# Reshaping a helical minibinder against a gamma carbonic anhydrase family protein

The binder covers a surface of short strands and their connecting loops, where nonpolar side chains flank a cluster of charged ones, along with the start of the target's chain. The target is a gamma carbonic anhydrase family protein from a Syntrophomonadaceae bacterium, and the binder has 74 residues and three helices.

Target sequence: MVLRLPNLTNLLTTEGKVWIAPTTVIIGGVEIGTQTCIGPNSVLRGDLNRITIGSMTSIQEDSFIETKETFGVVIGNRVSIGHNSILTGCRVGDGAIIGDQVSILEGAEIGEGAVIKSGTIIYQGQCIPPHVVVEGSPAHSVRSLTEEEIFRKQKYRQHVEQIWEALNNSETKDKLTA

Starting binder: MSRKEERALKKLAKEYMELFQQAKQGKISEKQFRRLLAKIRKKEEKINRKNPSNYRKNKAKIVKYMVELYEKLQ

Folding the sequences together gives this model.
Amino acid sequence: MVLRLPNLTNLLTTEGKVWIAPTTVIIGGVEIGTQTCIGPNSVLRGDLNRITIGSMTSIQEDSFIETKETFGVVIGNRVSIGHNSILTGCRVGDGAIIGDQVSILEGAEIGEGAVIKSGTIIYQGQCIPPHVVVEGSPAHSVRSLTEEEIFRKQKYRQHVEQIWEALNNSETKDKLTA
Amino acid sequence: MSRKEERALKKLAKEYMELFQQAKQGKISEKQFRRLLAKIRKKEEKINRKNPSNYRKNKAKIVKYMVELYEKLQ
Repeated sequence: MVLRLPNLTNLLTTEGKVWIAPTTVIIGGVEIGTQTCIGPNSVLRGDLNRITIGSMTSIQEDSFIETKETFGVVIGNRVSIGHNSILTGCRVGDGAIIGDQVSILEGAEIGEGAVIKSGTIIYQGQCIPPHVVVEGSPAHSVRSLTEEEIFRKQKYRQHVEQIWEALNNSETKDKLTA
Repeated sequence: MSRKEERALKKLAKEYMELFQQAKQGKISEKQFRRLLAKIRKKEEKINRKNPSNYRKNKAKIVKYMVELYEKLQ
């Protein structure tokens, strides 16, 4: 479901292929980069401000992305966002991994490649450094990522790209075999 | 979530959809649209502050009610 607002020039994609589950709701000004996947029942609410989502990013089921009057949402490339997470008026750097049931409040900034563990609450205006593991409420840095963990993130990113390709091929094959 | 809270969310969804229709019809300026939208959003945030444990459910329900109203207008 896509609710267009009359003052927006670009609603869904810039160029290339995206996969958006039929039950996902998009409101207002939302830009989505190529090869990005958005899972079922998620909500992208770009009504007060714009939402920009990069390429090769994955958003799992039941997640809520919303803007505030003075805060848009910018989600970078190759970001992973888990189930039931709420991102409000924030910036998420490239390659960040956001877990399940994470809350990110307006004005917060998530550094490149940061890992936000499931259940974490990142309060208003909090800045998370790049390549750290964060947990808790209030959120705090647990440690920096090891080289092995950075390598695993690269393999995970490759896995997300493979899943995206499989979903596209499945839809095409289903139509051909029907 | 109480029946009072649910009625308040439904009322807000109506306010959002009426505002979106006015903007679609060209009846209000972009400046007016943003001002009125911010007012409705502040009402929503007040409801969410009253019962923080329902925050996730309330966000989903407002959007669900908006979609239901939108579909009726099509």

All structures and binding effects here come from computation, and none has been measured. Each mutant is made from the template, the best binder so far, and compared with it.

## 1. What does p.Lys4Arg do at the start of helix 1?

The binder's Lys4 has no steady contact with the target. Predicted affinity is essentially unchanged. Arginine keeps the positive charge and likewise finds no partner, probably because the position lies outside the interface. The starting binder remains the template.

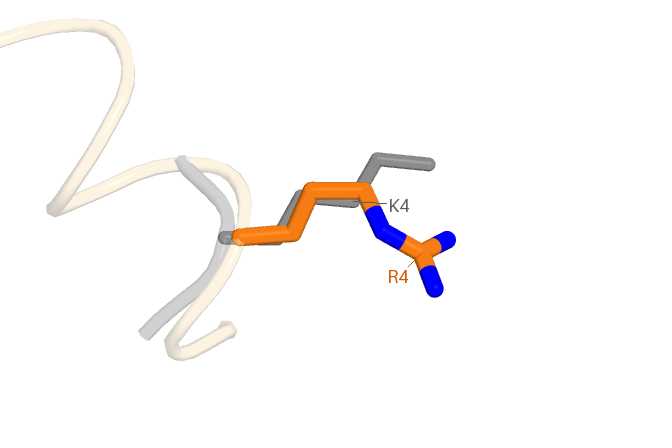
The site of p.Lys4Arg, with no target residue near enough to draw; close-ups show old side chains in gray, new ones in orange and target residues in blue. Dashes in these pictures mark polar contacts in a single prediction; the text goes by what most predictions agree on, which may be fewer bonds.

## 2. How does helix 3 respond to p.Lys59Glu and p.Ile62Asp?

The binder's Lys59 lies against target Phe64 and Ile86 and forms a salt bridge with Glu66, while binder Ile62 only grazes target Arg45. Computed binding goes down, and the pair is dropped.

Both new carboxylates form salt bridges with target Arg45, which loses its hydrogen bond to binder Tyr16. Glu59 still touches target Phe64 but puts a negative charge beside Glu66. That repulsion may outweigh the new bridges, although neither mutation is tested alone.

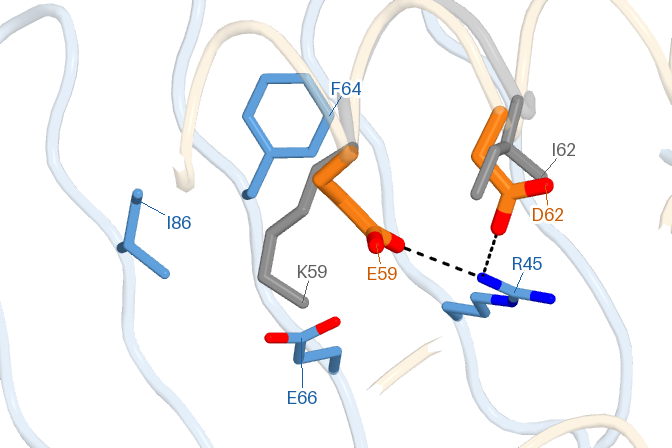
The mutations p.Lys59Glu and p.Ile62Asp with target Arg45, Phe64, Glu66 and Ile86.

## 3. What comes of p.Glu44Leu with p.Lys59Phe?

Binder Glu44, in helix 2, pairs with target Arg45 while sitting near the like-charged Glu66. Binder Lys59, in helix 3, pairs with that glutamate and touches target Phe64 and Ile86. The result is a large predicted loss, so the template stays.

The mutant cannot be placed reliably on the target, leaving its contacts unknown. Plausibly, nonpolar replacements deprive the target's charges of their partners, but the share of each mutation is unclear.

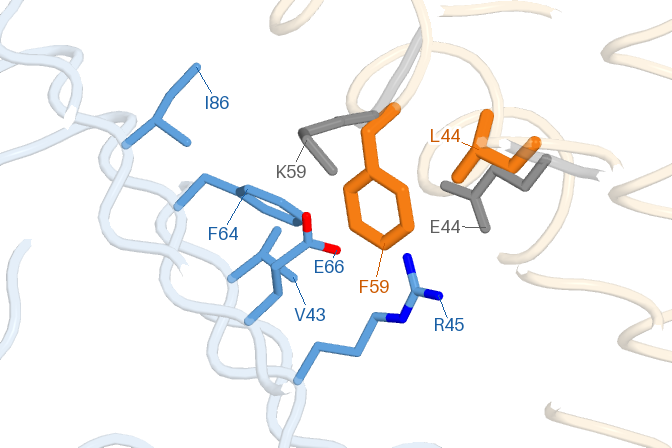
The mutations p.Glu44Leu and p.Lys59Phe with target Val43, Arg45, Phe64, Glu66 and Ile86.

## 4. What difference does the hydroxyl of p.Phe20Tyr make?

Phe20, in the binder's first helix, rests against target Leu5. With tyrosine, predicted affinity increases, and this mutant becomes the template.

Tyr20 keeps that contact, reaches target Leu3, Ile27 and Asp47, and hydrogen-bonds to the aspartate. A ring with a polar tip seems suited to this border between nonpolar and charged surface. The predicted gain comes despite losses elsewhere, including the hydrogen bond from binder Tyr16 to target Arg45.

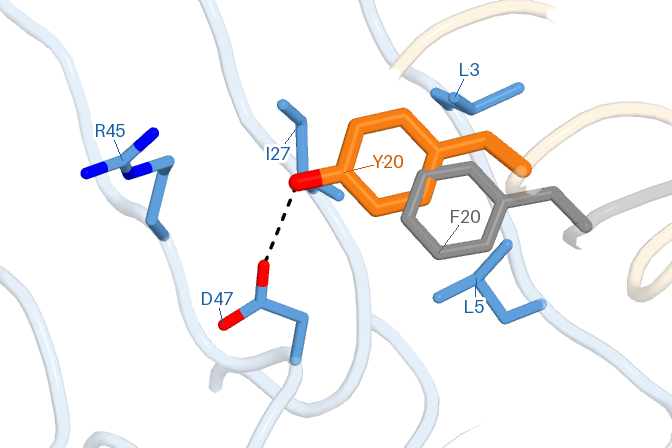
The mutation p.Phe20Tyr among target Leu3, Leu5, Ile27, Arg45 and Asp47.

## 5. How does helix 2 fare with p.Arg34Phe and p.Arg41Gln?

Binder Arg34 hydrogen-bonds to the backbone of target Leu48. Binder Arg41 lies against target Arg45 and Leu48, forms a salt bridge with Asp47 and hydrogen-bonds to the backbone of Thr67. The modelled interface deteriorates, and both arginines stay.

Phe34 and Gln41 each touch target Leu48, but the arginines' polar links are gone. Losing them is a likely cause, though this pair cannot show which position matters more.

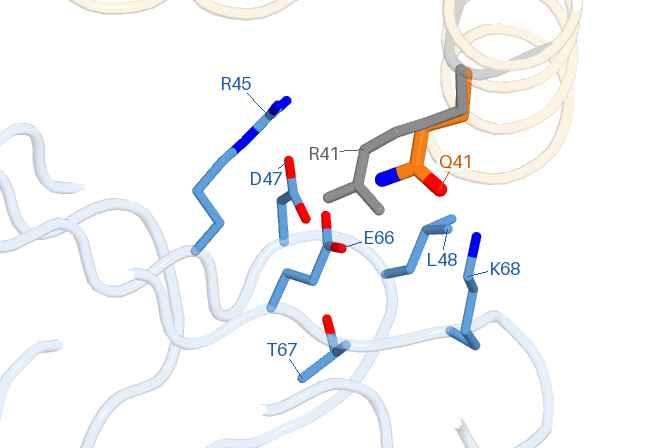
The mutation p.Arg41Gln with target Arg45, Asp47, Leu48 and Thr67.

## 6. What follows from p.Ala38Leu and p.Glu45Asp?

In the binder's second helix, Ala38 makes no lasting target contact, and Glu45 forms a salt bridge with target Lys68. Computed binding goes up, and both mutations join the template.

Leu38 reaches target Leu48 and Glu69, while the shorter Asp45 preserves the bridge. Covering more of these loops with leucine is a reasonable explanation, but the credit belongs to the pair, since neither is tried separately.

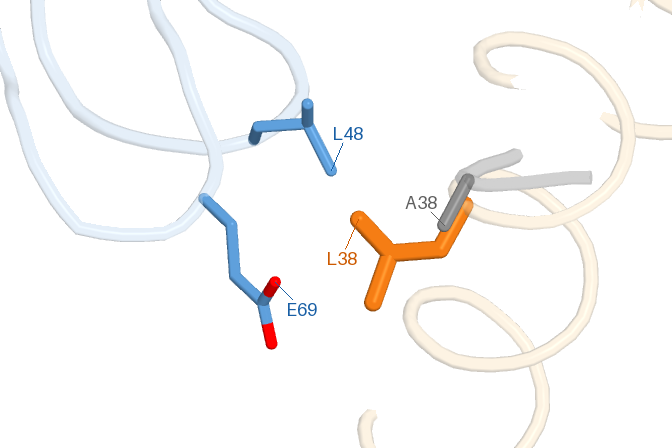
The mutation p.Ala38Leu beside target Leu48 and Glu69.

## 7. What is the effect of p.Arg34Leu?

In this template, Arg34 of the binder's second helix hydrogen-bonds to the backbone of target Leu48 and Glu69. Predicted affinity holds about level, and the mutation is not kept.

Leu34 settles against target Leu48 without those bonds. Nonpolar contact may compensate for them, or they may add little because water can satisfy the same backbone groups.

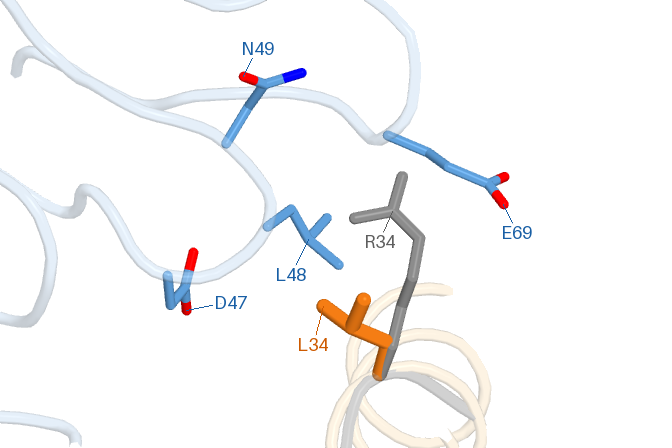
The mutation p.Arg34Leu near target Asp47, Leu48, Asn49 and Glu69.

## 8. What do p.Tyr20Phe and p.Lys24Ser do in helix 1?

Binder Tyr20 touches target Leu5, Ile27 and Asp47 and hydrogen-bonds to the last, while binder Lys24 just brushes target Pro6. Predicted affinity decreases sharply, and the template is retained.

Phe20 keeps target Leu5 and Ile27 but loses Asp47, and Ser24 sits against target Pro6. The direction agrees with tyrosine's advantage over phenylalanine in mutant 4, although the serine may contribute to the size of the drop.

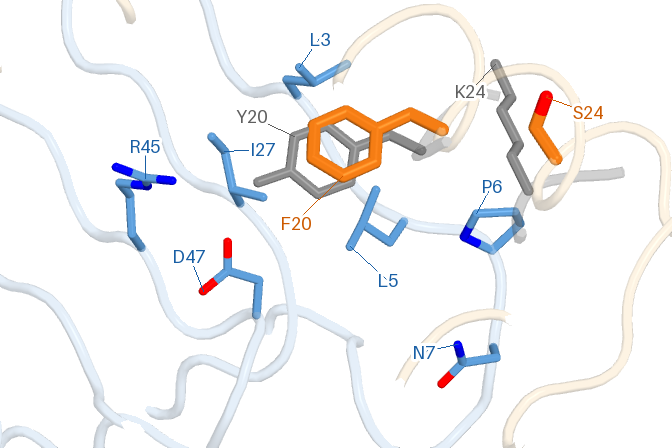
The mutations p.Tyr20Phe and p.Lys24Ser with target Leu5, Pro6, Ile27 and Asp47.

## 9. What happens when p.Tyr16Phe removes a hydroxyl?

Binder Tyr16, in helix 1, now only skims target Arg45. Computed binding stays about the same, so tyrosine remains.

Phe16 makes glancing contact with target Leu3, Ile27, Arg45 and Asp47, suggesting a peripheral role. Binder Tyr20 also loses its hydrogen bond to target Asp47 at no evident cost, so that bond alone is unlikely to explain the results at position 20.

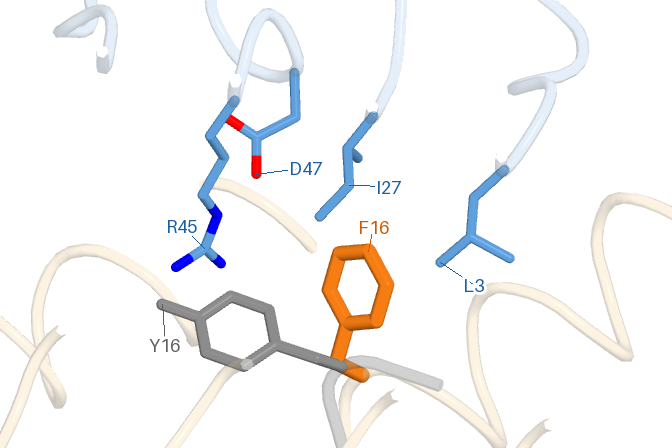
The mutation p.Tyr16Phe with target Leu3, Ile27, Arg45 and Asp47.

## 10. How does p.Tyr70Lys play out near the end of helix 3?

In the template, binder Tyr70 has only a faint contact with target Val2. There is no clear predicted gain or loss, and the mutation is set aside.

Lys70 lies against target Met1, as binder Val67 now does, while binder Lys59 loses touch with target Ile86. Chain ends are often mobile, which may make this spot tolerant.

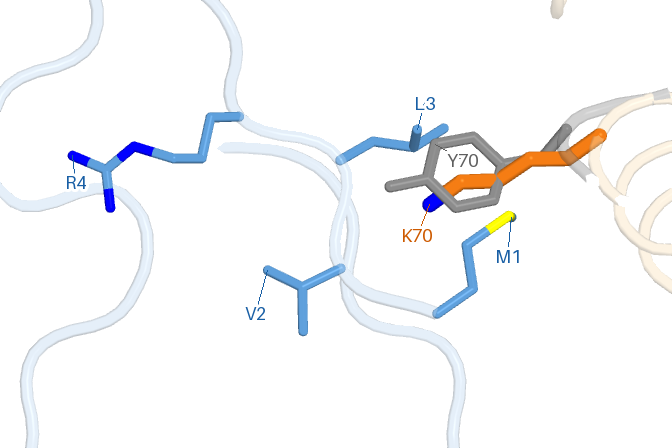
The mutation p.Tyr70Lys beside target Met1, Val2, Leu3 and Arg4.

## 11. What does trimming a side chain with p.Ala23Gly do?

Ala23, in the binder's first helix, has no consistent partner on the target. The modelled interface is about as good as before, and alanine stays.

Gly23 comes just within reach of target Pro6. The missing methyl group probably contributed little, and glycine's general tendency to weaken helices does not show in this outcome.

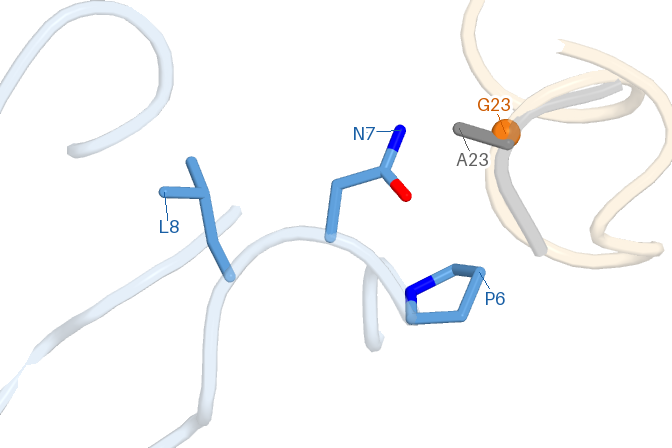
The mutation p.Ala23Gly near target Pro6, Asn7 and Leu8.

## 12. How does p.Tyr20Leu compare with the template?

Binder Tyr20 spans target Leu5, Ile27 and Asp47 from helix 1, hydrogen-bonding to the aspartate. Predicted affinity hardly moves, and the template keeps tyrosine.

Leu20 touches only target Leu5. However, binder Tyr16 now hydrogen-bonds to target Asp47, and binder Ala23 and Glu30 meet target Pro6 and Asn7, respectively. These adjustments may offset the lost ring, though the contacts do not fully explain why leucine matches tyrosine when phenylalanine does not.

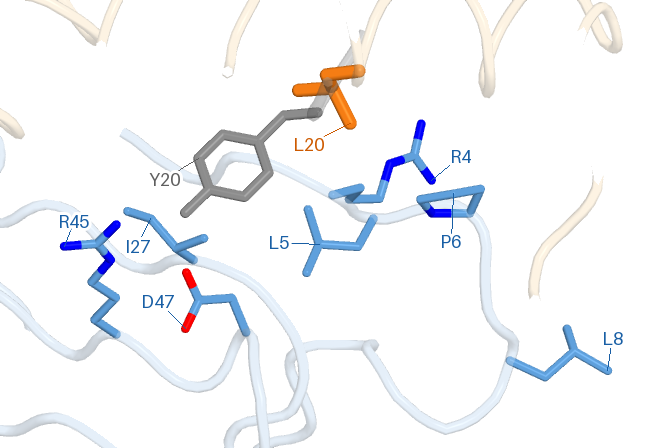
The mutation p.Tyr20Leu with target Leu5, Pro6, Ile27 and Asp47.

## 13. What if p.Tyr20Leu is combined with p.Arg56Leu?

Binder Tyr20 again starts against target Leu5, Ile27 and Asp47. Binder Arg56, in helix 3, touches target Ile86 and Gln101 and hydrogen-bonds to Ser103 and the backbone of Asn84 and Gln101. Computed binding is much the same, and neither mutation is carried forward.

Leu20 meets target Leu5 and Pro6, with binder Tyr16 again bonding to target Asp47. Leu56 rests on target Phe64 and Ile86. Burying that nonpolar patch may be worth about as much as the arginine's hydrogen bonds.

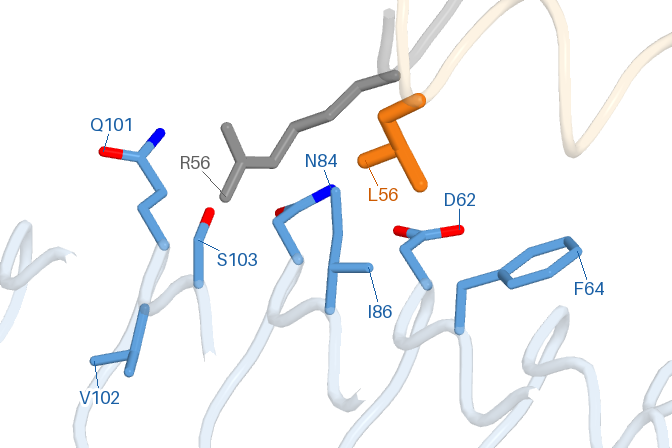
The mutation p.Arg56Leu with target Phe64, Asn84, Ile86, Gln101 and Ser103.

## 14. What does p.Arg41Lys change?

From helix 2, binder Arg41 forms a salt bridge with target Asp47, touches Leu48, hydrogen-bonds to the Thr67 backbone and sits near the like-charged Arg45. The swap leaves predicted affinity about level and the template as it is.

Lys41 loses the backbone bond but keeps the bridge and the leucine contact. Together with mutant 5, this suggests that positive charge matters more here than arginine's particular shape.

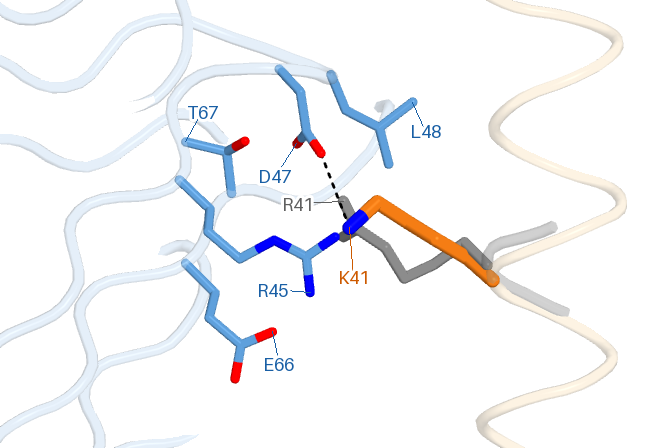
The mutation p.Arg41Lys with target Arg45, Asp47, Leu48, Glu66 and Thr67.

## 15. What does p.Ala60His do in helix 3?

The binder's Ala60 makes no regular contact with the target. The modelled interface improves, and the mutant becomes the template.

His60 lies against target Asp62 and Phe64 and hydrogen-bonds to the aspartate's backbone. Its polar ring probably fills space that alanine cannot reach, and no contact is lost elsewhere.

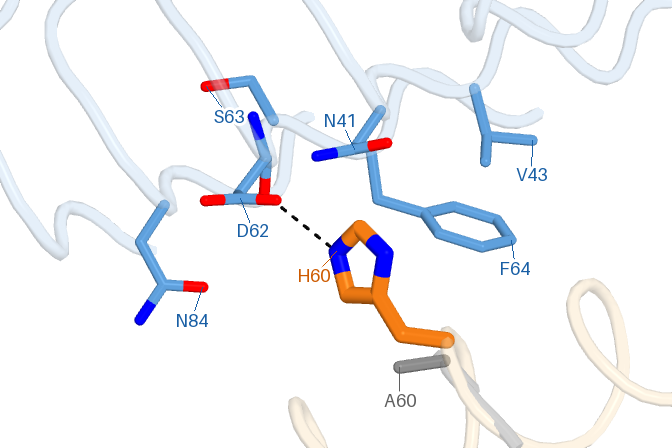
The mutation p.Ala60His with target Asn41, Asp62, Ser63 and Phe64.

## Which design comes out ahead?

Mutant 15 is the best overall, carrying p.Phe20Tyr, p.Ala38Leu, p.Glu45Asp and p.Ala60His. It shows a large predicted gain over the starting binder, and its interface is modelled with confidence.

Final binder: MSRKEERALKKLAKEYMELYQQAKQGKISEKQFRRLLLKIRKKEDKINRKNPSNYRKNKHKIVKYMVELYEKLQ

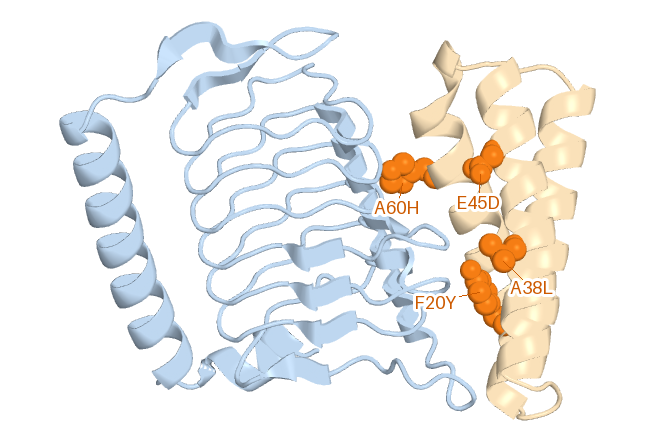
The final complex, with the target in pale blue, the binder in pale orange and side chains that differ from the start as orange spheres.

## What does this target want from a binder?

The predictions favor complementary charges at the center: acidic binder residues at 44 and 45 facing target Arg45 and Lys68, arginine or lysine at 41 facing target Asp47, and lysine at 59 facing target Glu66.

Around that center, they favor side chains that reach neighboring surface. Binder position 20 does better with tyrosine than phenylalanine, and leucine is tolerated. Histidine at 60 suits target Asp62 and Phe64, while leucine at 38, tested only alongside aspartate at 45, covers target Leu48 and Glu69. Binder Phe33, Leu37, Tyr55, Val63 and Val67 supply further nonpolar contact, though none is varied. Binder positions 4, 16, 23, 34, 56 and 70 each accept a substitution without a predicted gain.

The predictions argue against combinations that strip away the central salt bridges or set an acid against target Glu66, and against pairing phenylalanine at binder position 20 with serine at 24. They favor keeping the charge pairs while extending contact around them.